# Minibinder variants against an HTH GntR-type domain protein

Target, an HTH GntR-type domain-containing protein from Actinomycetes: MKVVISTSARVPIYEQIKTQVRSAILSGDEPTGSTLPSLRQLAADLRVSVITVTRAYNDLVAEGLIRNEHGRGFVVREVDPAVASGGLAQRIDAALTELLVSARHARLDIDDLHRRLDEAWRNDD

Starting binder, 66 residues: SEDIYDKIEKLFEKAMEEAKNSKDPEKVFKEFFKKIEKMVKDSPDKEEFKQLMEFLYEIFLEEINQ

Modelled complex:
Amino acid sequence: MKVVISTSARVPIYEQIKTQVRSAILSGDEPTGSTLPSLRQLAADLRVSVITVTRAYNDLVAEGLIRNEHGRGFVVREVDPAVASGGLAQRIDAALTELLVSARHARLDIDDLHRRLDEAWRNDD
Amino acid sequence: SEDIYDKIEKLFEKAMEEAKNSKDPEKVFKEFFKKIEKMVKDSPDKEEFKQLMEFLYEIFLEEINQ
């Protein structure tokens, strides 16, 4: 699992962690039953406080996405299909927003975007 | 204003530092835990904070046993 922290973003670090871990779970990059990095390991990897990682993981426990399993650590739970669908839709909308920002800077028109999307879709394995 | 997780972080860092120099590190952590319980006494998120305290106790044990 890869998490990237920006200290210059206006989003709190714990929220950045939470959003990226949630996305990994909902996309299947972290499958049901897999074990997340420990609080200490992730805090060391990201160079953030243990409390910051704990805050993010606790929110994910409260959302029903992971559980703390004694002797095993934090384990990814089976995701409610309704929750999974909503999370992916939100990810798609966020990606579209970022795409539109870049497209405007590159001065691409809507027809260019359609062509690029069609090509990307055809080439996706 | 400072939120509850920021306050917990400051208290935990202080407790860890005190525990490193204490003859009774478990007592230091117990006093820290009491402070957190008092802070979240009437919070609707008490169960969330119980889980947080369990995580922090595991970290405390790892750090003291190094």

The target site comprises helix residues Leu39, Arg40, Val50, Ile51, Thr54, Arg55, Asn58, Val61 and Ala62, strand residues Asn68 and Phe74, and loop residues Ser49 and His70. All structures and binding effects here are computed, not measured. Each variant makes replacements in the running best, initially the starting binder, which cannot be placed reliably on the target.

## 1. Q51V

Binder Gln51, in helix 3, has no assignable contacts yet. My guess is that Q51V leaves binding about unchanged. The placement remains uncertain with valine, and the starting binder stays the running best.

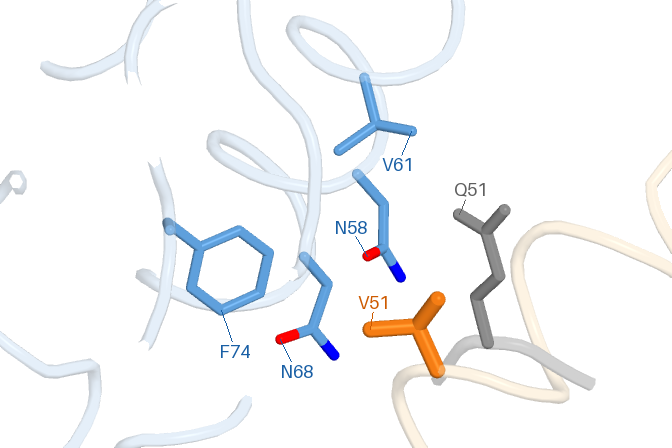
Q51V near target Asn58, Val61, Asn68 and Phe74, with the old side chain gray, the new one orange and target residues blue. Each close-up shows one of several predicted models, with close polar atoms joined by dashes; the discussion ignores those that don't recur across predictions.

## 2. E54G and E62F

Both binder glutamates lie in helix 3, their partners unknown. When E54G and E62F are applied, contact with the target should weaken. The pose is still unresolved. Glycine may destabilize the helix, but the two effects cannot be separated, and both replacements are dropped.

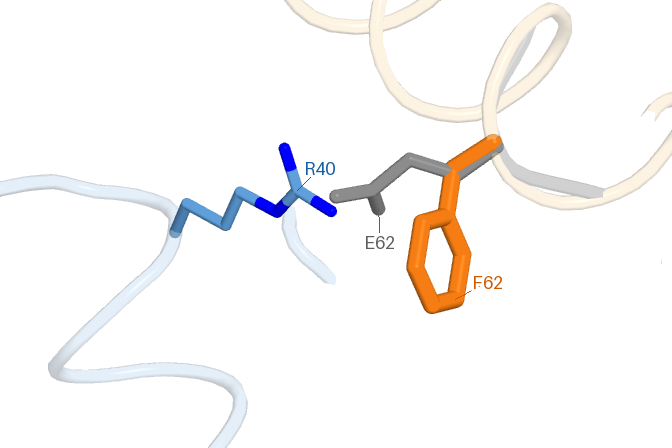
E62F near target Arg40, with the old binder laid onto the new pose.

## 3. E9D

Binder Glu9, in helix 1, likewise has no known partner. For the E9D variant, predicted binding is stronger than that of the running best. A credible pose emerges, with Asp9 hydrogen-bonding to target Ser49 and resting against target Ile51. The shorter side chain may fit this particular interface better. E9D is carried forward.

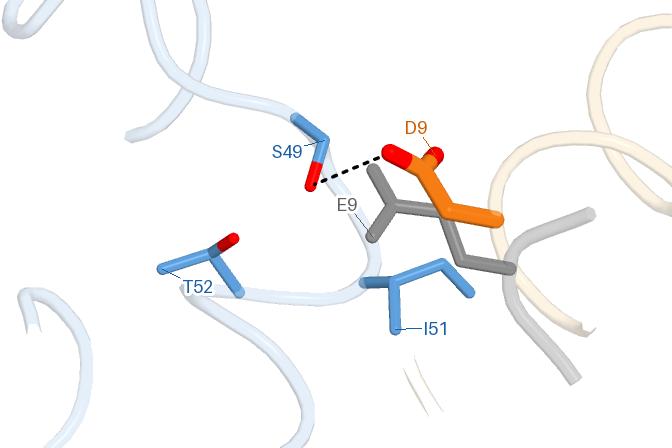
E9D beside target Ser49, Ile51 and Thr52.

## 4. I59A

Binder Ile59, in helix 3, lies against target Leu39, Arg40 and Val50. Introducing I59A raises the predicted affinity. Alanine reaches only Arg40, but binder Glu62 now leans on that arginine and forms a salt bridge with it. Binder Gln51 gains a hydrogen bond to target Asn58, while binder Asp9 loses its bond to Ser49. Removing the branched side chain may let the helix settle differently. I59A is kept.

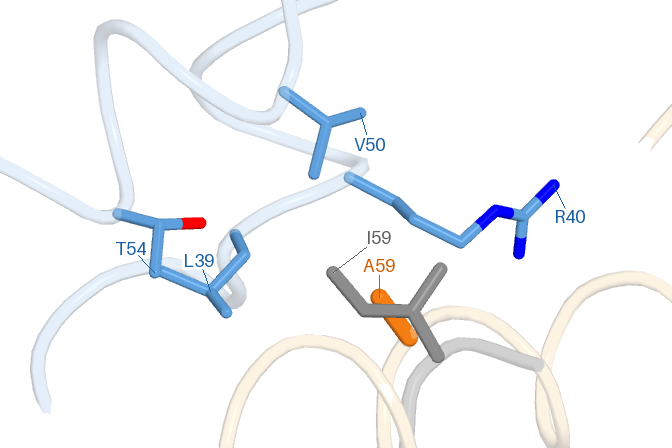
I59A with target Leu39, Arg40, Val50 and Thr54.

## 5. E62Y

Binder Glu62, in helix 3, rests on target Arg40 and pairs with its charge. Following E62Y, the binder is predicted to bind far more weakly. The complex can no longer be modelled reliably. Losing the negative charge probably matters, and the bulky ring may add to the cost. Glu62 stays.

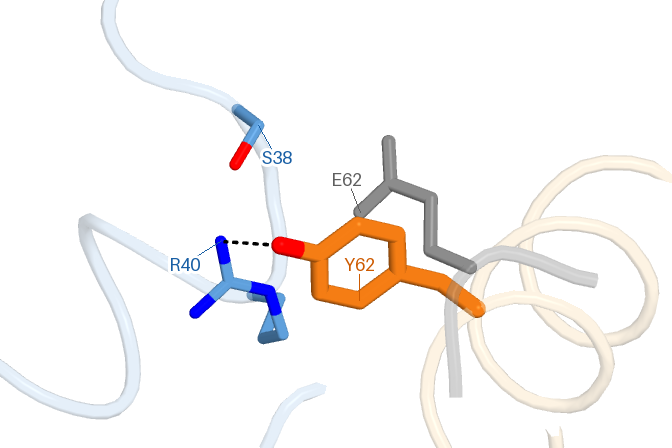
E62Y near target Ser38 and Arg40.

## 6. I8V and E62M

Binder Ile8, in helix 1, grazes target Ile51, and binder Glu62 holds the salt bridge to target Arg40. My guess is that I8V with E62M weakens binding. Val8 still grazes Ile51, but Met62 finds no lasting partner. Binder Gln51 loses its bond to target Asn58 and binder Ala59 leaves Arg40, although binder Glu48 gains a salt bridge to target Arg55. The missing charge at 62 is a plausible cause, but I8V may contribute. Neither is kept.

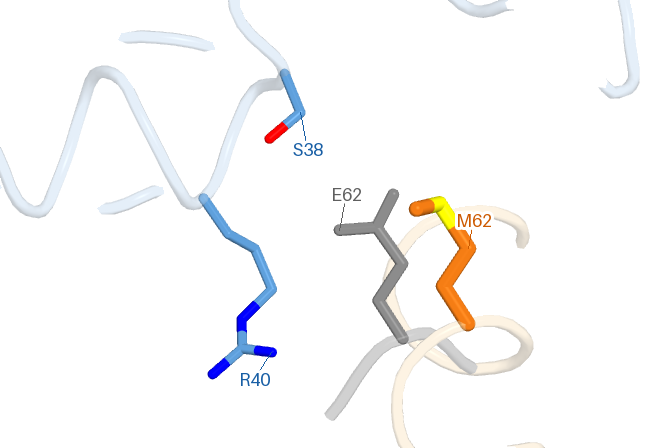
E62M near target Ser38 and Arg40.

## 7. E2R

Binder Glu2, in the N-terminal loop, forms a salt bridge with target Arg55. When E2R is applied, contact with the target should weaken. Arg2 makes no persistent contact, probably because a positive side chain cannot pair with another arginine. The running best stands.

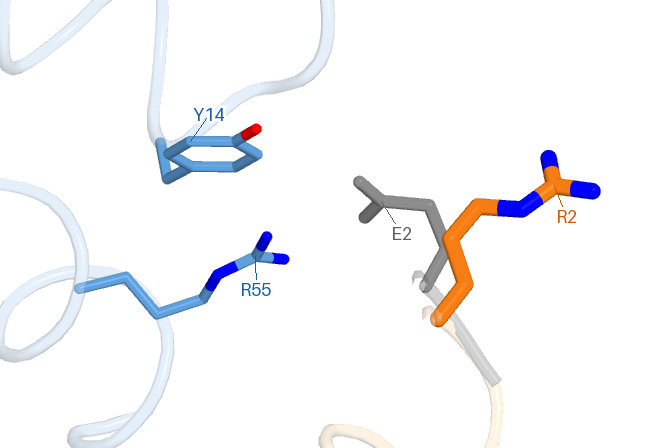
E2R with target Tyr14 and Arg55.

## 8. F55N

Binder Phe55, in helix 3, covers target Thr54, Asn58, Val61, Asn68 and Phe74. The F55N variant's predicted binding is far weaker than that of the running best. No dependable pose remains. A small polar amide presumably cannot replace the ring's broad nonpolar surface, which suggests that Phe55 is an anchor. It is retained.

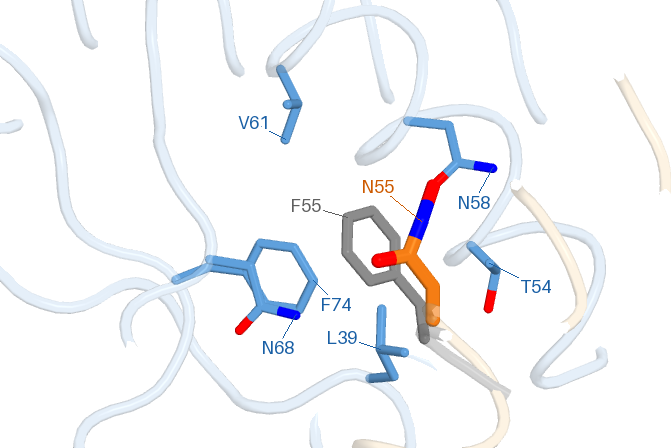
F55N among target Leu39, Thr54, Asn58, Val61, Asn68 and Phe74.

## 9. Q66R

Binder Gln66, the C-terminal residue, just brushes target Arg40. Introducing Q66R keeps the predicted affinity about the same. Arg66 brings a like charge close to Arg40, but a flexible chain end may ease the repulsion. The replacement is not adopted.

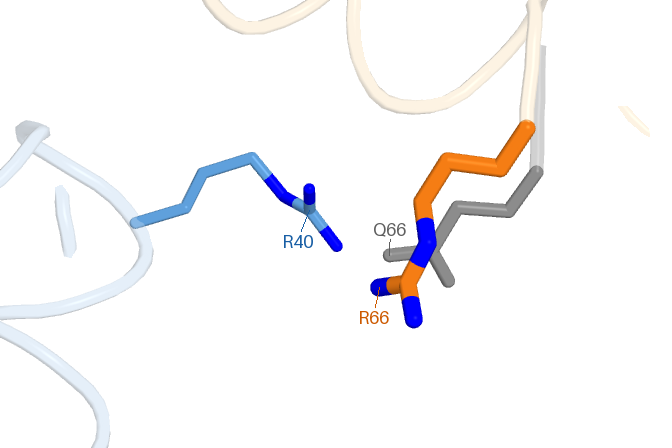
Q66R beside target Arg40.

## 10. I8Y

Binder Ile8 has only slight contact with target Ile51. Following I8Y, the binder is expected to bind far more weakly. Its placement becomes uncertain. That light contact does not explain so large a loss; tyrosine may crowd the interface or the binder's own core. Ile8 stays.

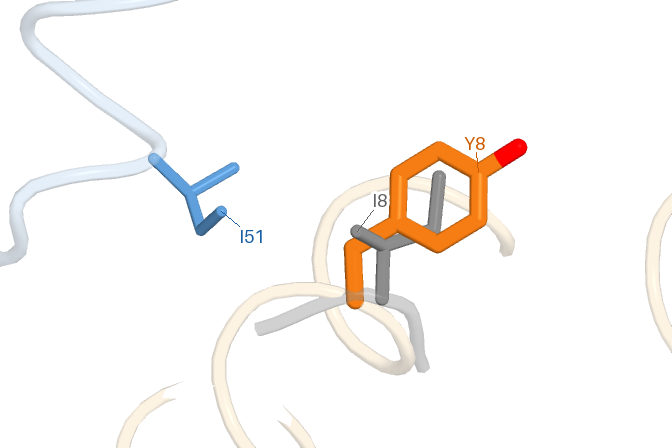
I8Y beside target Ile51.

## 11. E2W

Binder Glu2 pairs with target Arg55. My guess is that E2W weakens binding. Trp2 has no stable partner, and binder Glu62 loses its packing and salt bridge with target Arg40. Binder Tyr5 and Ile8 settle against target Ile51, apparently without compensating. As with E2R, losing the acid is a likely cause, and the variant is dropped.

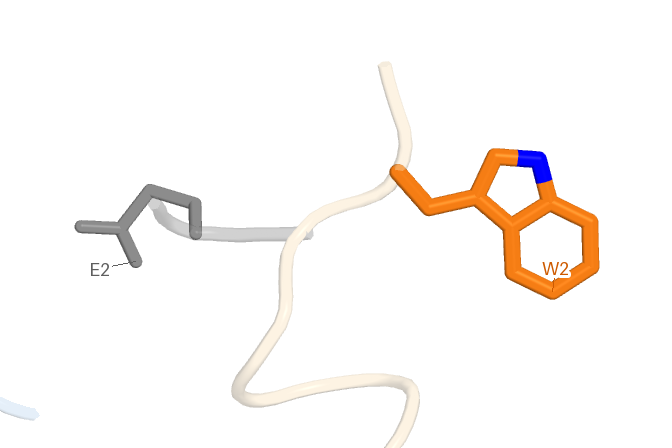
E2W with the old binder laid onto the new pose and no target residue near enough to draw.

## 12. D9Q

Binder Asp9 currently rests against target Ile51. When D9Q is applied, contact with the target should weaken overall. Yet Gln9 touches both Ile51 and target Ser49 and hydrogen-bonds to the serine, while binder Gln51 gains a bond to the backbone of target Asn58. These added contacts do not explain the outcome. Asp9 stays.

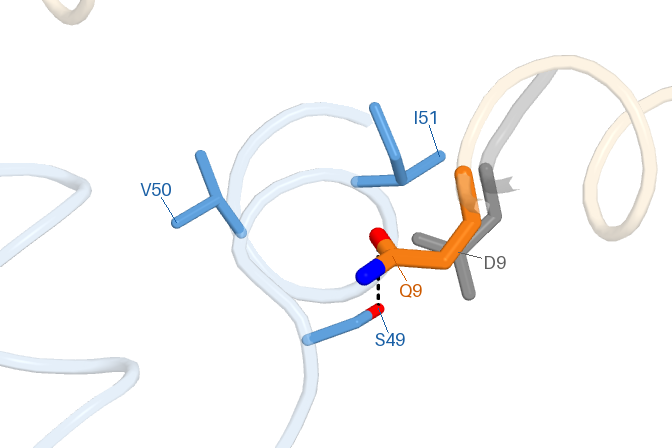
D9Q with target Ser49, Val50 and Ile51.

## 13. L52F

Binder Leu52, in helix 3, touches target Thr54. For the L52F variant, predicted binding is stronger than that of the running best. Phe52 spreads over target Ile51, Thr54, Arg55 and Asn58. Binder Ile8 also closes onto Ile51, while binder Phe55 loses touch with Thr54. The ring probably covers more of the target helix than leucine can, including the nonpolar parts of its polar side chains. L52F is carried forward.

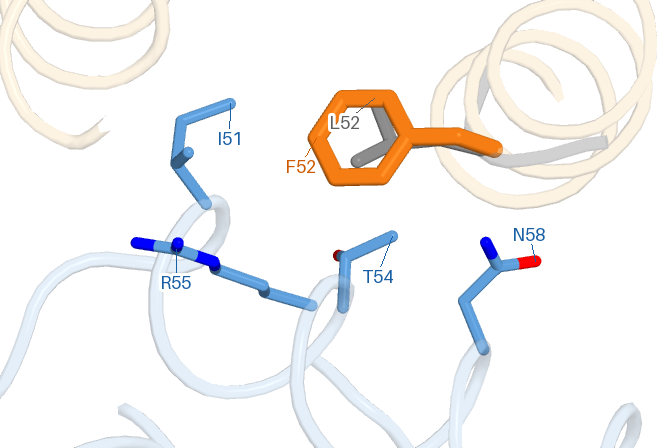
L52F against target Ile51, Thr54, Arg55 and Asn58.

## 14. D45Q and A59F

Binder Asp45 sits in a loop with no regular target contact, and binder Ala59 touches target Arg40. Introducing D45Q and A59F raises the predicted affinity. Gln45 remains unengaged, while Phe59 reaches target Leu39, Arg40 and Val50. Binder Asp3 gains a salt bridge to target Arg55, binder Asp9 regains its bond to target Ser49, and binder Gln51 meets target Val61. Binder Glu62 no longer lies against Arg40.

Phe59 is the likelier contributor, though it is not tested alone. Isoleucine touched the same residues yet fared worse than alanine, so shape or the changed surroundings may matter more than size. Both replacements are kept.

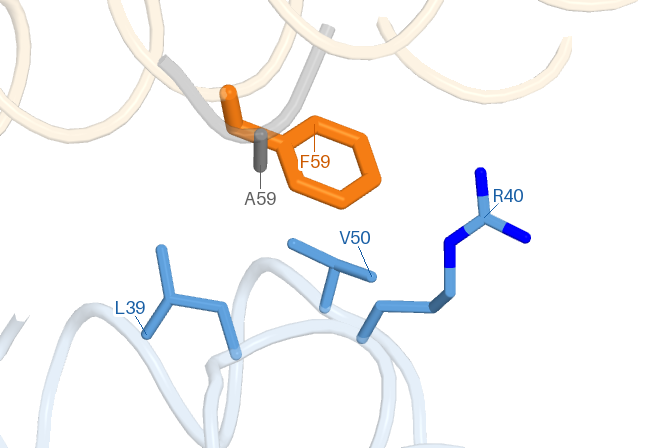
A59F with target Leu39, Arg40 and Val50.

## 15. D9E and E58D

Binder Asp9 hydrogen-bonds to target Ser49 and touches Ile51; binder Glu58, in helix 3, hydrogen-bonds to target Asn68. Following D9E and E58D, the binder is predicted to bind about as strongly as before. Glu9 keeps its bond and shifts its packing from Ile51 to Ser49. Asp58, apparently too short for the hydrogen bond, only skims Asn68. That bond may be dispensable, or the effects may offset. Neither replacement is adopted.

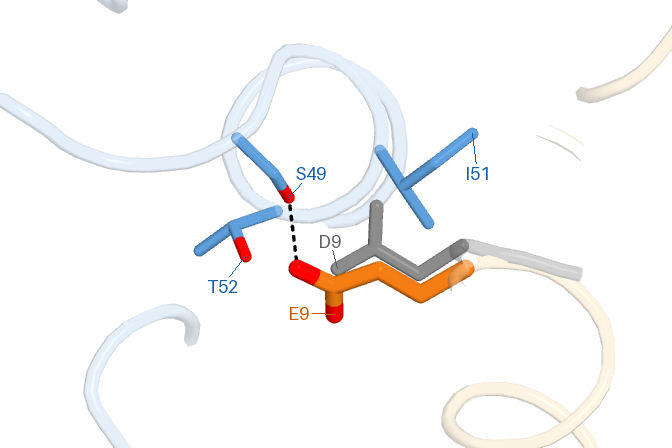
D9E beside target Ser49, Ile51 and Thr52.

## 16. K10R and F33L

Neither binder Lys10, in helix 1, nor binder Phe33, in helix 2, has a consistent target contact. My guess is that K10R with F33L strengthens binding. The new residues do not engage the target either, so contacts leave the gain unexplained. An effect on the binder's own fold is possible, from either replacement. Both are carried forward.

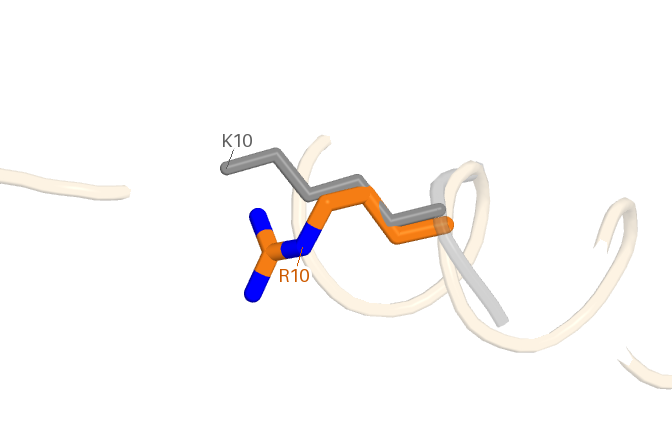
K10R, with no target residue near enough to draw.

## 17. F55W

Binder Phe55 once again spans target Thr54, Asn58, Val61, Asn68 and Phe74. When F55W is applied, contact with the target should weaken overall. Trp55 keeps those partners and adds target Tyr57. However, binder Gln51 leaves Val61, and binder Phe52 loses both its packing and its backbone hydrogen bond with Asn58. The larger ring probably displaces its neighbors. Phe55 stays.

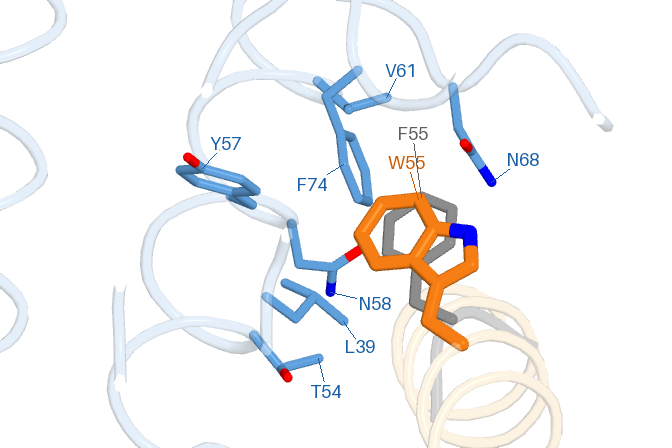
F55W among target Leu39, Thr54, Tyr57, Asn58, Val61, Asn68 and Phe74.

## 18. D9E

Binder Asp9 bonds to target Ser49 and lies against target Ile51. With D9E alone, predicted binding is on par with that of the running best. Glu9 touches both residues but lacks the hydrogen bond. Aspartate's advantage in variant 3 thus seems to depend on context, perhaps fading once other positions hold the pose. The running best is unchanged.

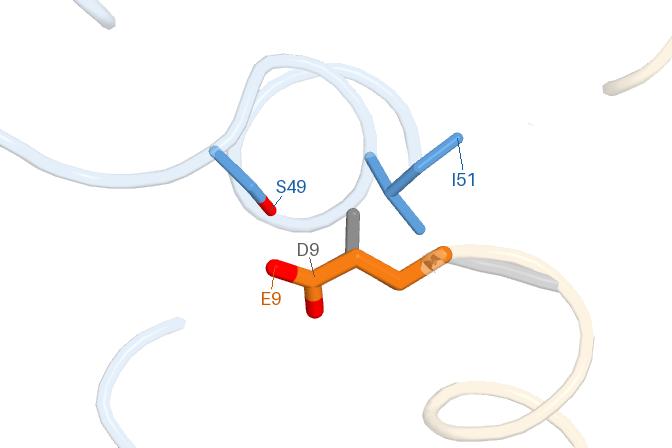
D9E beside target Ser49 and Ile51.

## The best design and what the target favors

The overall best is variant 16: SEDIYDKIDRLFEKAMEEAKNSKDPEKVFKEFLKKIEKMVKDSPQKEEFKQFMEFLYEFFLEEINQ

It differs from the start by E9D, K10R, F33L, D45Q, L52F and I59F. Its predicted binding is far better, and its interface is modelled with confidence.

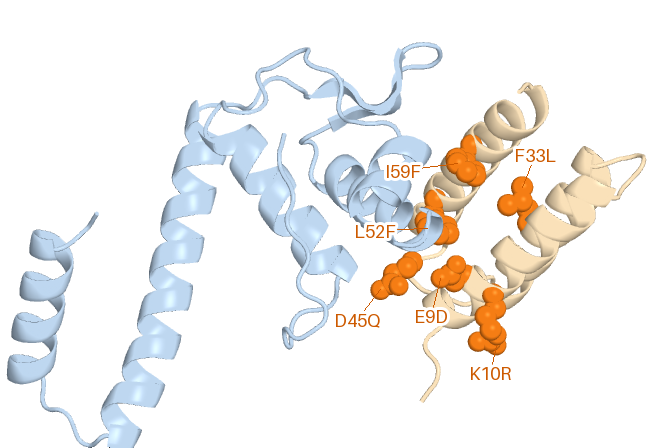
The final complex, with the target pale blue, the binder pale orange and side chains that differ from the start as orange spheres.

The predictions favor a row of phenylalanines on binder helix 3. Phe52 covers the target helix from Ile51 to Asn58, Phe55 reaches across to target Val61, Asn68 and Phe74, and Phe59 meets target Leu39, Arg40 and Val50. Position 55 appears especially selective, since both asparagine and tryptophan lower predicted binding. Binder Ile8, Phe12 and Leu56 add nonpolar cover around target Ile51, and binder Tyr5 lies against target Arg55.

Polar residues complete the modelled interface. Binder Asp9 hydrogen-bonds to target Ser49, binder Gln51 and backbone groups at positions 48 and 52 to target Asn58, and binder Glu58 to target Asn68. Position 9 favors an acid: glutamate does about as well as aspartate in the later designs, whereas glutamine does worse where tried.

The target's arginines favor acidic neighbors. In the final model, Arg40 forms a salt bridge with binder Glu63 and a hydrogen bond with binder Gln66. Glu2 and Glu62 are not among the final contacts, yet every variant that replaces either fares worse.

The predictions therefore argue against removing those acids, putting a residue as bulky as tyrosine at position 8, or swapping Phe55 for a small polar or larger aromatic side chain. They also caution against judging by added contacts alone, since Gln9 and Trp55 both touch more of the target while lowering predicted affinity.